Side-chain replacements in a minibinder against BssR

The target was the biofilm regulator BssR from Shigella flexneri.

Target sequence: MFVDRQRIDLLNRLIDARVDLAAYVQLRKAKGYMSVSESNHLRDNFFKLNRELHDKSLRLNLHLDQEEWSALHHAEEALATAAVCLMSGHHDCPTVITVNADKLENCLMSLTLSIQSLQKHAMLEKA

Starting binder sequence: MLSKEEKEEIAQEVLEEKVKKLRSKEEKREAIKEMASILAKKSNVSEEDIDNMENFAISMVDSGEWDEDLLLGFFYIILVQIFRN

Backbone model:
């Protein structure tokens, strides 16, 4: 019961992070730049989520099987790489940042695959 | 014979204790520069990206916008790049 709630909470937070990253990538590709404020907000969320994923997967003893463990680690890597991208953009002026959209899109794909793996596993456990 | 994951956990614990002892902006700036140097030696992150990360982190410390938790988050991202890449 407690472990199942922790898994669902982590999955929902990963889904929210994917939605935010996808929206960011879509706007970045459409506009060619983003505000520093938008990028900083997303980056800070990824910092916090990445630490919480690591702490919860280890400290809360979620009893993850190998496939779940691998998916969470790949999600951590994707979020960390996205955070690096969000910090590494080019500034034409102090309020605007241009980030590498291709790198972020790769991170989005990796995060999506990790979420799909976790969703598939959760569906099998309910069955 | 520590696993890669066990070495990462130890590094995280050491880092967390060190960050708690950083009091001044100068101490935080020096820690950021040290971690960027380690990242340059032990990861595949480009020199340009590392320079941008370093300058960004220093500006956030100098402005006072980062609390202890966000500084830890930044250092943890570096550890992930070192141990996972």
């Amino acid at each position: 019961m407690f472990v199942d709630r922790q898994r669902i909470d982590l999955l929902n937070r990963l889904i929210d992070a994917r939605v935010d990253l996808a929206a960011y990538v879509q706007l970045r590709k459409a506009k060619g730049y983003m505000s520093v404020s938008e990028s900083n907000h997303l980056r800070d969320n990824f910092f916090k989520l990445n630490r919480e994923l690591h702490d919860k997967s280890l400290r809360l003893n979620l009893h993850l099987d190998q496939e779940e463990w691998s998916a969470l680690h790949h999600a951590e890597e994707a979020l960390a790489t996205a955070a690096v991208c969000l910090m590494s953009g080019h500034h034409d002026c102090p309020t605007v940042i241009t980030v590498n959209a291709d790198k972020l899109e790769n991170c989005l794909m990796s995060l999506t695959l990790s979420i799909q793996s976790l969703q598939k596993h959760a569906m099998l456990e309910k069955a | 014979m520590l696993s890669k994951e066990e070495k990462e956990e130890i590094a995280q614990e050491v880092l967390e204790e060190k960050v708690k002892k950083l009091r001044s902006k100068e101490e935080k700036r020096e820690a950021i520069k040290e971690m960027a140097s380690i990242l340059a030696k032990k990861s595949n992150v480009s020199e340009e990206d590392i320079d941008n990360m370093e300058n960004f982190a220093i500006s956030m410390v100098d402005s006072g916008e980062w609390d202890e938790d966000l500084l830890l988050g930044f250092f943890y991202i570096i550890l992930v790049q070192i141990f996972r890449n």

All structures and binding effects described here were computed, and none was measured.

1. The first candidate made two replacements, E16K/Q81L, in the starting binder, which served as the initial reference. Binder E16 in helix 1 had no stable contact with the target, while Q81 in helix 4 rested against target V84. The pair was predicted to bind better and became the reference. K16 also lacked a stable partner, L81 sat against target A80, and the hydrogen bond to target H54 passed from binder Q12 to E8. Leucine plausibly suited this nonpolar patch better than glutamine, although neither replacement was tested alone.

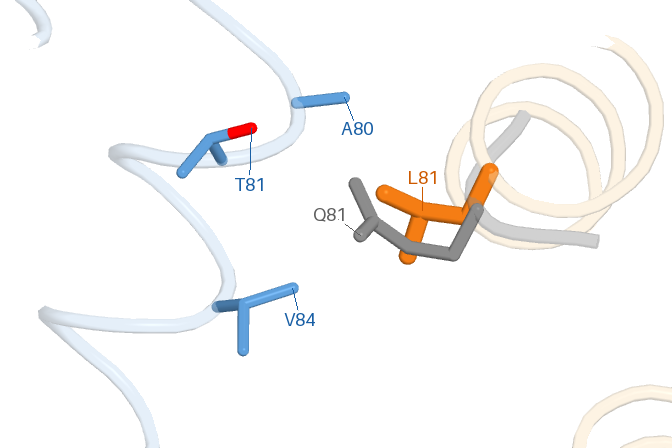
Binder Q81L beside target A80, T81 and V84, with the old side chain in gray, the new one in orange and target residues in blue. Only one of the repeated predictions is pictured each time, with dashes for its possible hydrogen bonds; a bond that most other predictions lack is treated as absent in the text.

2. D49W replaced a helix 3 aspartate that touched target V84, hydrogen-bonded to S88 and formed a salt bridge with K103. Predicted binding was far worse, and the reference stayed. The complex could not be modelled reliably, so no contacts could be assigned to the tryptophan. Losing the charge that paired with the target lysine, while adding a bulky ring, was a likely cause.

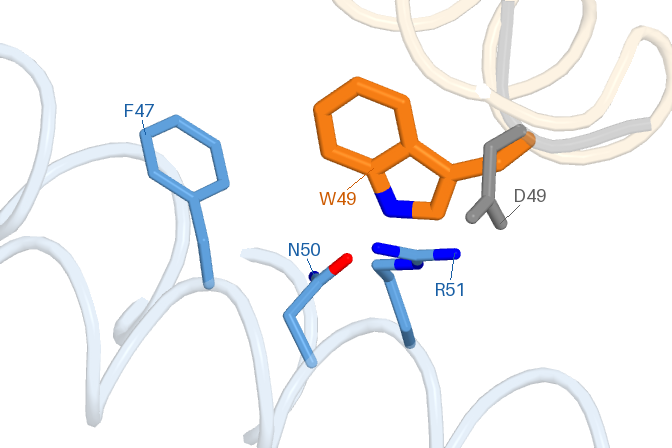
Binder D49W with target F47, N50 and R51, the reference binder superimposed on the candidate's pose.

3. K16R/I77T changed a binder lysine with no lasting target contact and a helix 4 isoleucine nestled among target F47, N50 and A80. This candidate was predicted to bind worse and was dropped. R16 hydrogen-bonded to the backbone of target H54, while T77 still touched F47 and A80 and hydrogen-bonded to N50. The new bonds may not have repaid the loss of nonpolar bulk at position 77, since a polar group must give up water to enter an interface. A cost from R16 could not be excluded.

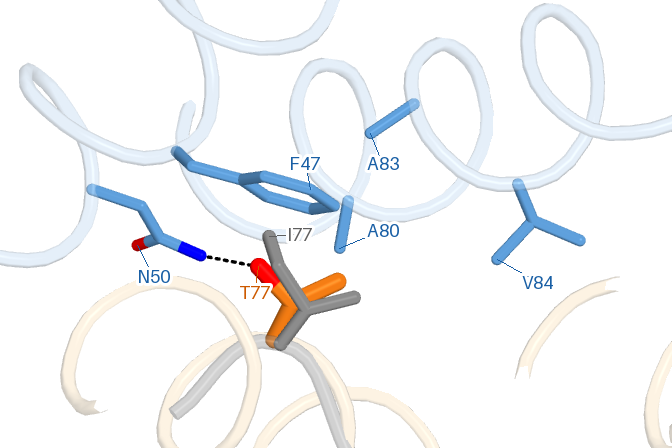
Binder I77T among target F47, N50, A80, A83 and V84.

4. Next came M60Q/R84N. Binder M60 in helix 3 only grazed target R43, and R84 near the end of helix 4 lay against target E77. The combination was predicted to bind worse and was not kept. Q60 made marginal contact with target N40, while N84 touched H73 and E77, hydrogen-bonded to E76 and used its backbone to bond to H73. Elsewhere, binder Q12, W66 and D69 lost their packing against target H54, F47 and R51, respectively. Those losses may have outweighed the local gains, but could not be traced to either replacement.

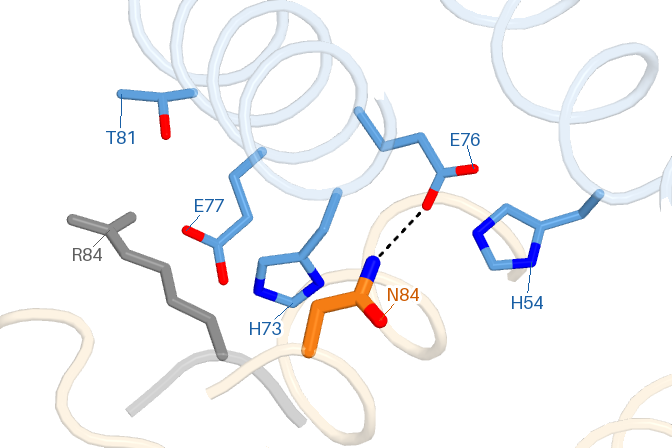
Binder R84N with target H54, H73, E76, E77 and T81.

5. Y76N/L81W altered two positions in binder helix 4, where Y76 lay against target R51 and H54 and L81 against A80. The prediction was for far worse binding, so the reference held. No dependable bound arrangement emerged. Asparagine removed a broad aromatic surface, and tryptophan may have been too large for the leucine's place; either could have unseated the helix.

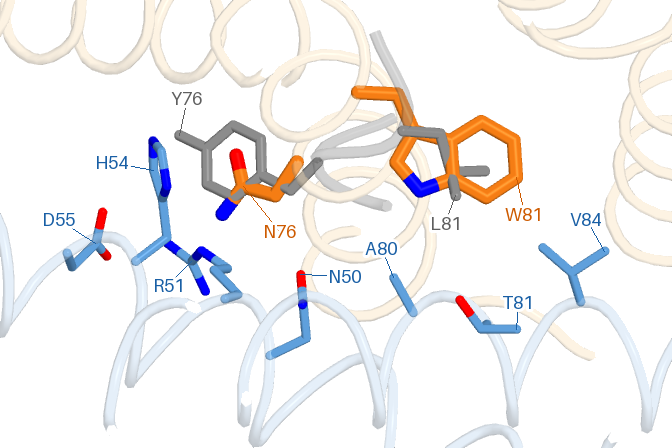
Binder Y76N/L81W with target residues including R51, H54, A80 and V84.

6. E8D shortened a helix 1 glutamate that hydrogen-bonded to target H54. This candidate was predicted to bind better and became the reference, now carrying E8D/E16K/Q81L. D8 kept the hydrogen bond, and binder V80 gained a contact with the same histidine. Aspartate offers the same charge with one less rotatable bond, so it may have lost less freedom on binding or let the histidine settle closer to helix 4.

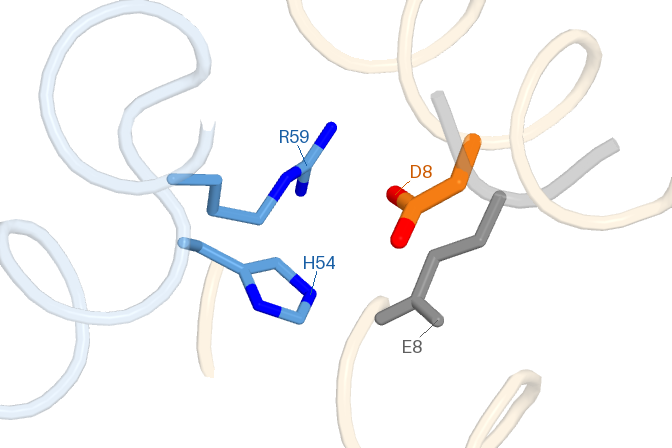
Binder E8D near target H54 and R59.

7. In the binder loop before helix 4, E65N replaced a glutamate that just brushed target N40. Binding was predicted to be slightly worse, and E65 was retained. N65 had no consistent partner, although binder L70 picked up a contact with target K48. These contacts did not clearly explain the small decline.

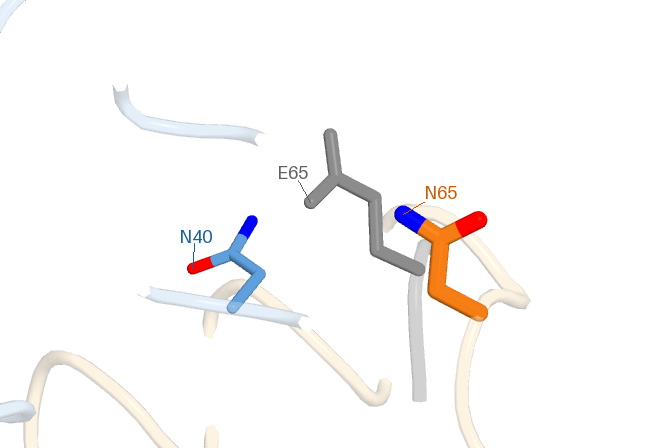
Binder E65N and target N40.

8. D8H/F56I replaced the binder aspartate bonded to target H54, along with a helix 3 phenylalanine that leaned on target R43 and M87. The candidate was predicted to bind about as well as the reference, which stayed in place. H8 only skimmed H54, and I56 kept M87 but lost R43. Binder Q12 now hydrogen-bonded to target H54 and binder M60 met target R43, so neighbouring side chains may have made up for what was lost.

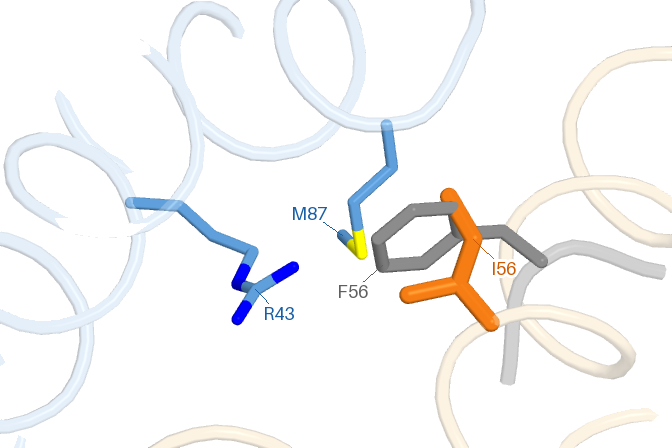
Binder F56I beside target R43 and M87.

9. L72D put an aspartate in place of a helix 4 leucine that rested on target R51. It was predicted to bind far worse and was discarded. The binder's placement was too uncertain to read contacts from. An acid beside an arginine can look attractive, but arginine also has a hydrocarbon stem, and the leucine probably supplied nonpolar contact that a short, strongly hydrated side chain could not.

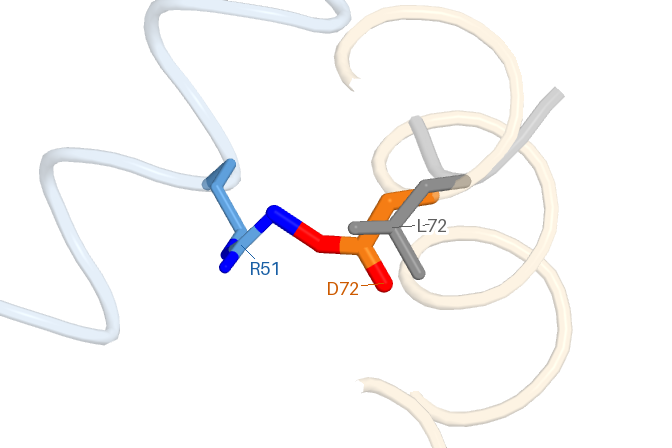
Binder L72D and target R51.

10. D8E/F56Y restored glutamate at binder position 8, where aspartate bonded to target H54, and added a hydroxyl to the ring touching target R43 and M87. Worse binding was predicted, leaving the reference unchanged. E8 kept the H54 bond, and Y56 held the old contacts while hydrogen-bonding to target N40 and R43. However, binder Y76 and V80 both lost their packing against H54. Undoing the favorable replacement of candidate 6 probably contributed, and the tyrosine's own effect remained unresolved.

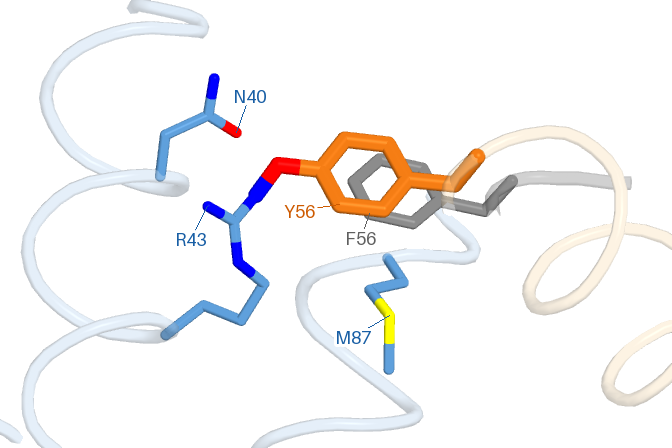
Binder F56Y with target N40, R43 and M87.

11. Y76R exchanged the binder tyrosine lying against target R51 and H54 for arginine. This candidate was predicted to bind far worse and was set aside. R76 touched only R51, and binder L72 lost its own contact with that residue. New hydrogen bonds from binder K4 to target H73 and binder R84 to target T81 did not compensate. The ring likely mattered for spanning R51 and H54, and a positive charge beside the target arginine may have added repulsion.

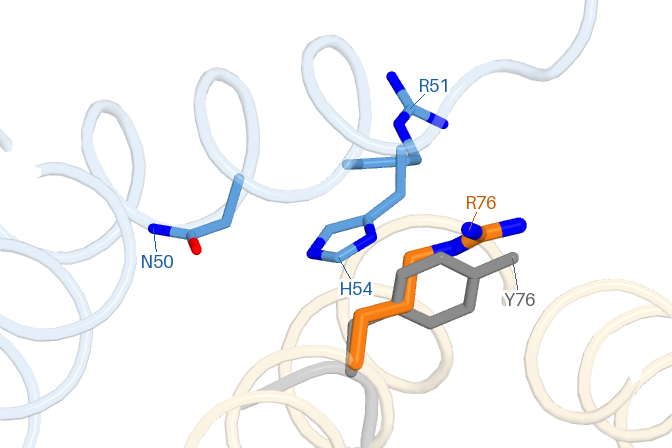
Binder Y76R with target N50, R51 and H54.

12. L70N made a polar residue of the helix 4 leucine that contacted target D44. Predicted binding was essentially unchanged, and the replacement was not adopted. N70 lightly touched target D44 and F47. Binder Y76 and V80 lost contact with target H54, while gains included a salt bridge from binder E9 to target K56. These shifts may have cancelled out, and a leucine against an acidic residue may have contributed little to begin with.

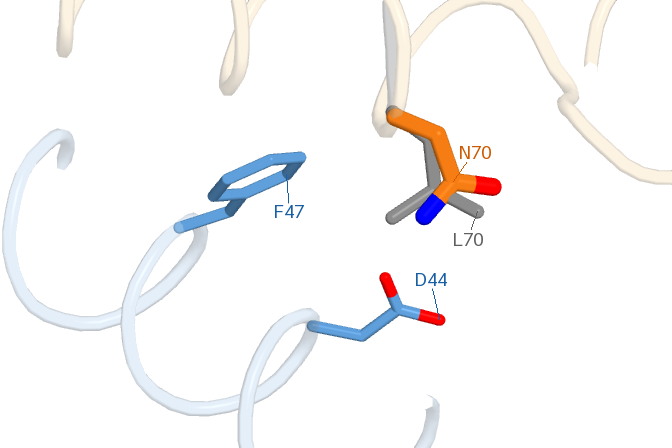
Binder L70N near target D44 and F47.

13. I77W/L79Y introduced two aromatic residues into binder helix 4. I77 sat among target F47, N50 and A80, whereas L79 scarcely reached H54. The pair was predicted to bind far worse and went no further. Its position on the target could not be established. Crowding by tryptophan in the isoleucine's site was a reasonable suspicion, though Y79 could also have contributed.

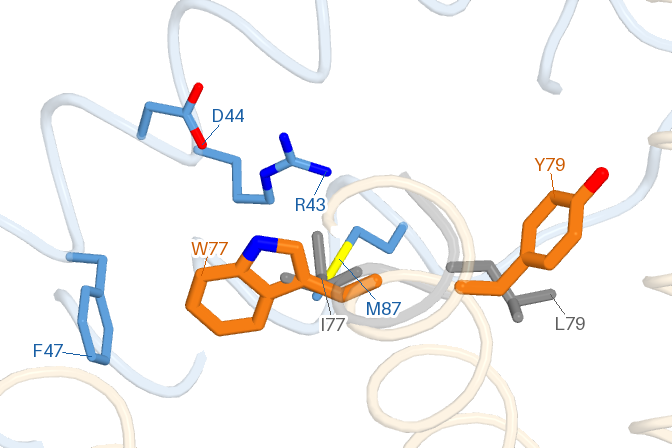
Binder I77W/L79Y with target R43, D44, F47 and M87, the reference binder overlaid on the candidate's pose.

14. Y76L/I77H changed adjacent binder residues, the first touching target R51 and H54 and the second F47, N50 and A80. Binding was predicted to be far worse, so both original residues stayed. There was no trustworthy model of the contacts. Leucine lacks the tyrosine's flat face, and histidine brings a polar ring to a largely nonpolar site, so both may have fitted poorly.

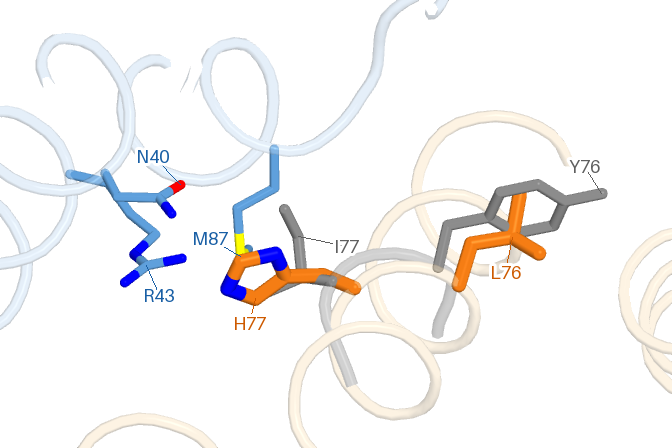
Binder Y76L/I77H with target N40, R43 and M87, the reference binder aligned to the candidate's pose.

15. D49M/E65H replaced the binder aspartate that touched target V84 and paired with K103, plus the loop glutamate at the fringe of target N40. This candidate was predicted to bind far worse and was rejected. Its binding geometry was uncertain. As in candidate 2, the negative charge at position 49 was gone, which suggested that the salt bridge mattered, although H65 may have shared the blame.

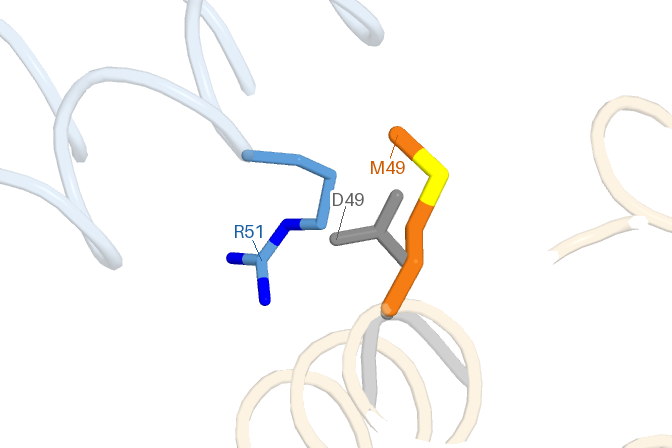
Binder D49M with target R51, the reference binder superimposed on the candidate's pose.

16. G73D/I77W enlarged two residues a turn apart in binder helix 4. G73 made faint contact with target F47 and R51, and I77 met F47, N50 and A80. Far worse binding was predicted, and the reference stood. No reliable placement was found, as with the other I77W candidate. Tryptophan was again a suspect, but the glycine may also have allowed a close approach that aspartate blocked.

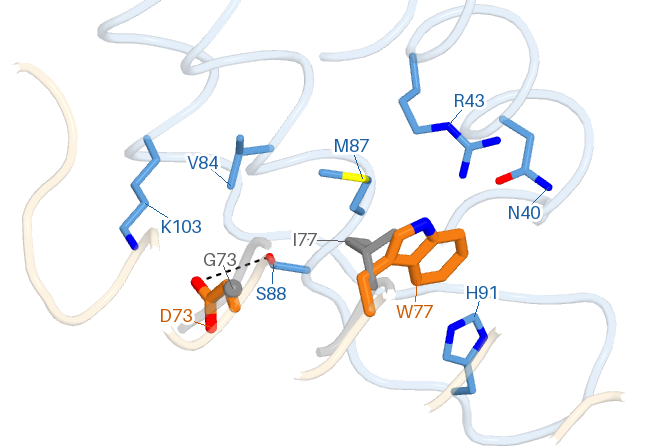
Binder G73D/I77W with target residues including R43, V84, M87 and S88, the reference binder overlaid on the candidate's pose.

17. L72E swapped the binder leucine resting on target R51 for glutamate. It was predicted to bind worse, and leucine was kept. E72 both lay against R51 and formed a salt bridge with it, but binder Y76 lost its contact with target H54. Glutamate's extra methylene may have preserved some packing, explaining a milder loss than with aspartate. Even so, the charge pair apparently did not make up for the leucine's nonpolar surface.

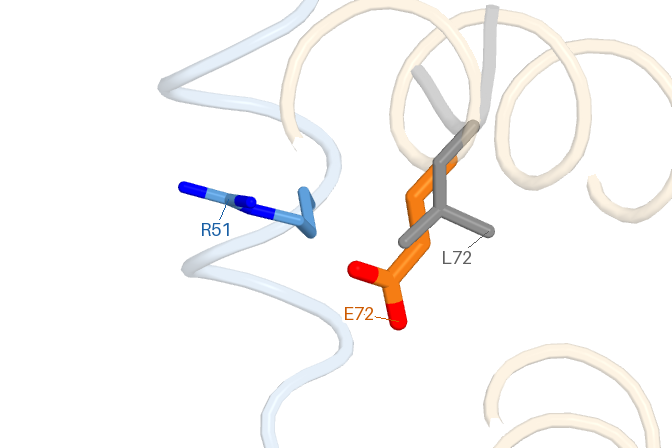
Binder L72E and target R51.

18. F56N/M60Q placed two amides a turn apart in binder helix 3, where F56 leaned on target R43 and M87 and M60 only grazed R43. This candidate was predicted to bind far better and became the reference. N56 touched M87 and hydrogen-bonded to its backbone, while Q60 lay against R43 and hydrogen-bonded to it. Binder D49 and N52 also gained hydrogen bonds with target S88. The smaller residue at 56 may have let the helix settle closer while glutamine took over R43. Since M60Q had also appeared in candidate 4 without a net gain, and F56N was never tried alone, the credit belonged to the pair.

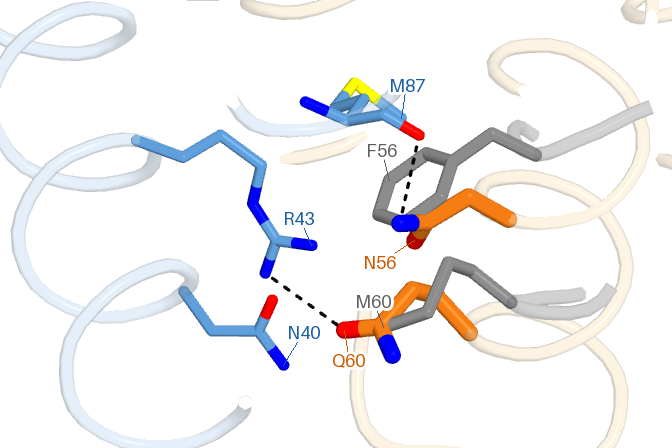
Binder F56N/M60Q with target N40, R43 and M87.

19. Q12Y replaced a helix 1 glutamine that lay against target H54. It was predicted to bind about the same and was not carried forward. Y12 kept the H54 contact and hydrogen-bonded to target R51, but binder Q60 lost its hydrogen bond to target R43, and binder I77 lost contact with target N50. The gains and losses seemed to balance.

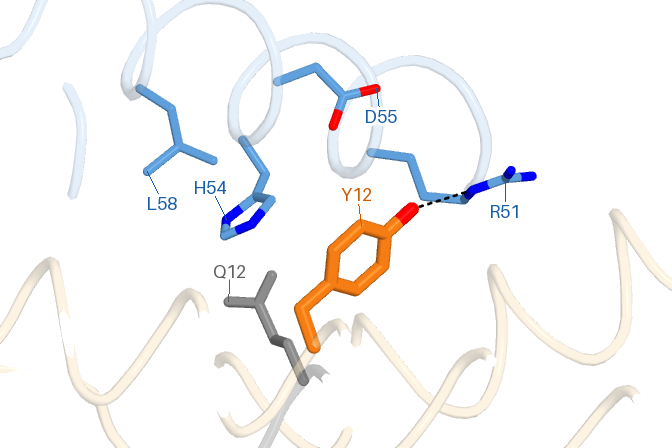
Binder Q12Y with target R51, H54, D55 and L58.

The best design overall was candidate 18, carrying E8D/E16K/F56N/M60Q/Q81L. It was predicted to bind far better than the starting binder, and its interface was modelled with confidence.

Final binder sequence: MLSKEEKDEIAQEVLKEKVKKLRSKEEKREAIKEMASILAKKSNVSEEDIDNMENNAISQVDSGEWDEDLLLGFFYIILVLIFRN

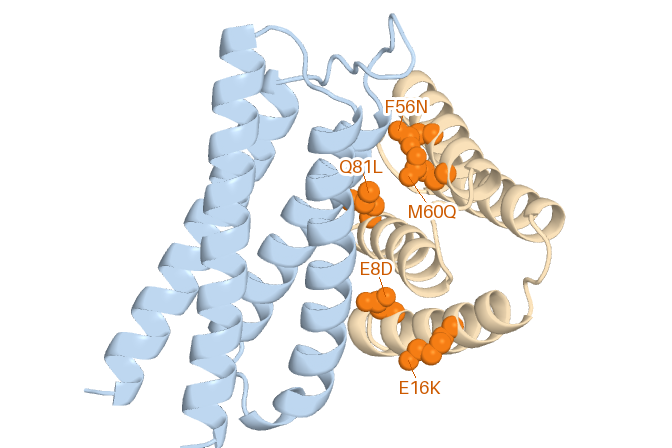
The whole final complex, with the target in pale blue, the binder in pale orange and the side chains that differ from the start as orange spheres.

Against this target, the predictions favored a mostly nonpolar face on binder helix 4. That meant leucine at 72 and tyrosine at 76 against target R51, isoleucine at 77 among target F47, N50, A80 and A83, and leucine at 81, introduced together with E16K, against target A80. Binder M53, W66, F74 and V80 added further packing and D69 paired with target R51, but these were never varied.

On helix 3, the predictions favored well-placed polar groups: aspartate at 49 for target K103, and asparagine at 56 together with glutamine at 60 for the target's M87 backbone and R43. On helix 1, aspartate was preferred to glutamate at position 8, near target H54. Binder positions 12 and 70 each tolerated the one replacement tried.

The changes to avoid, as far as the predictions went, were an acid at binder position 72, loss of the tyrosine at 76 and loss of the aspartate at 49. Every candidate that made position 77 polar or bulkier was also predicted to bind worse, though each carried a second replacement. An added hydrogen bond or salt bridge was often not enough for a predicted gain, especially when existing packing around target F47, R51 or H54 was lost with it.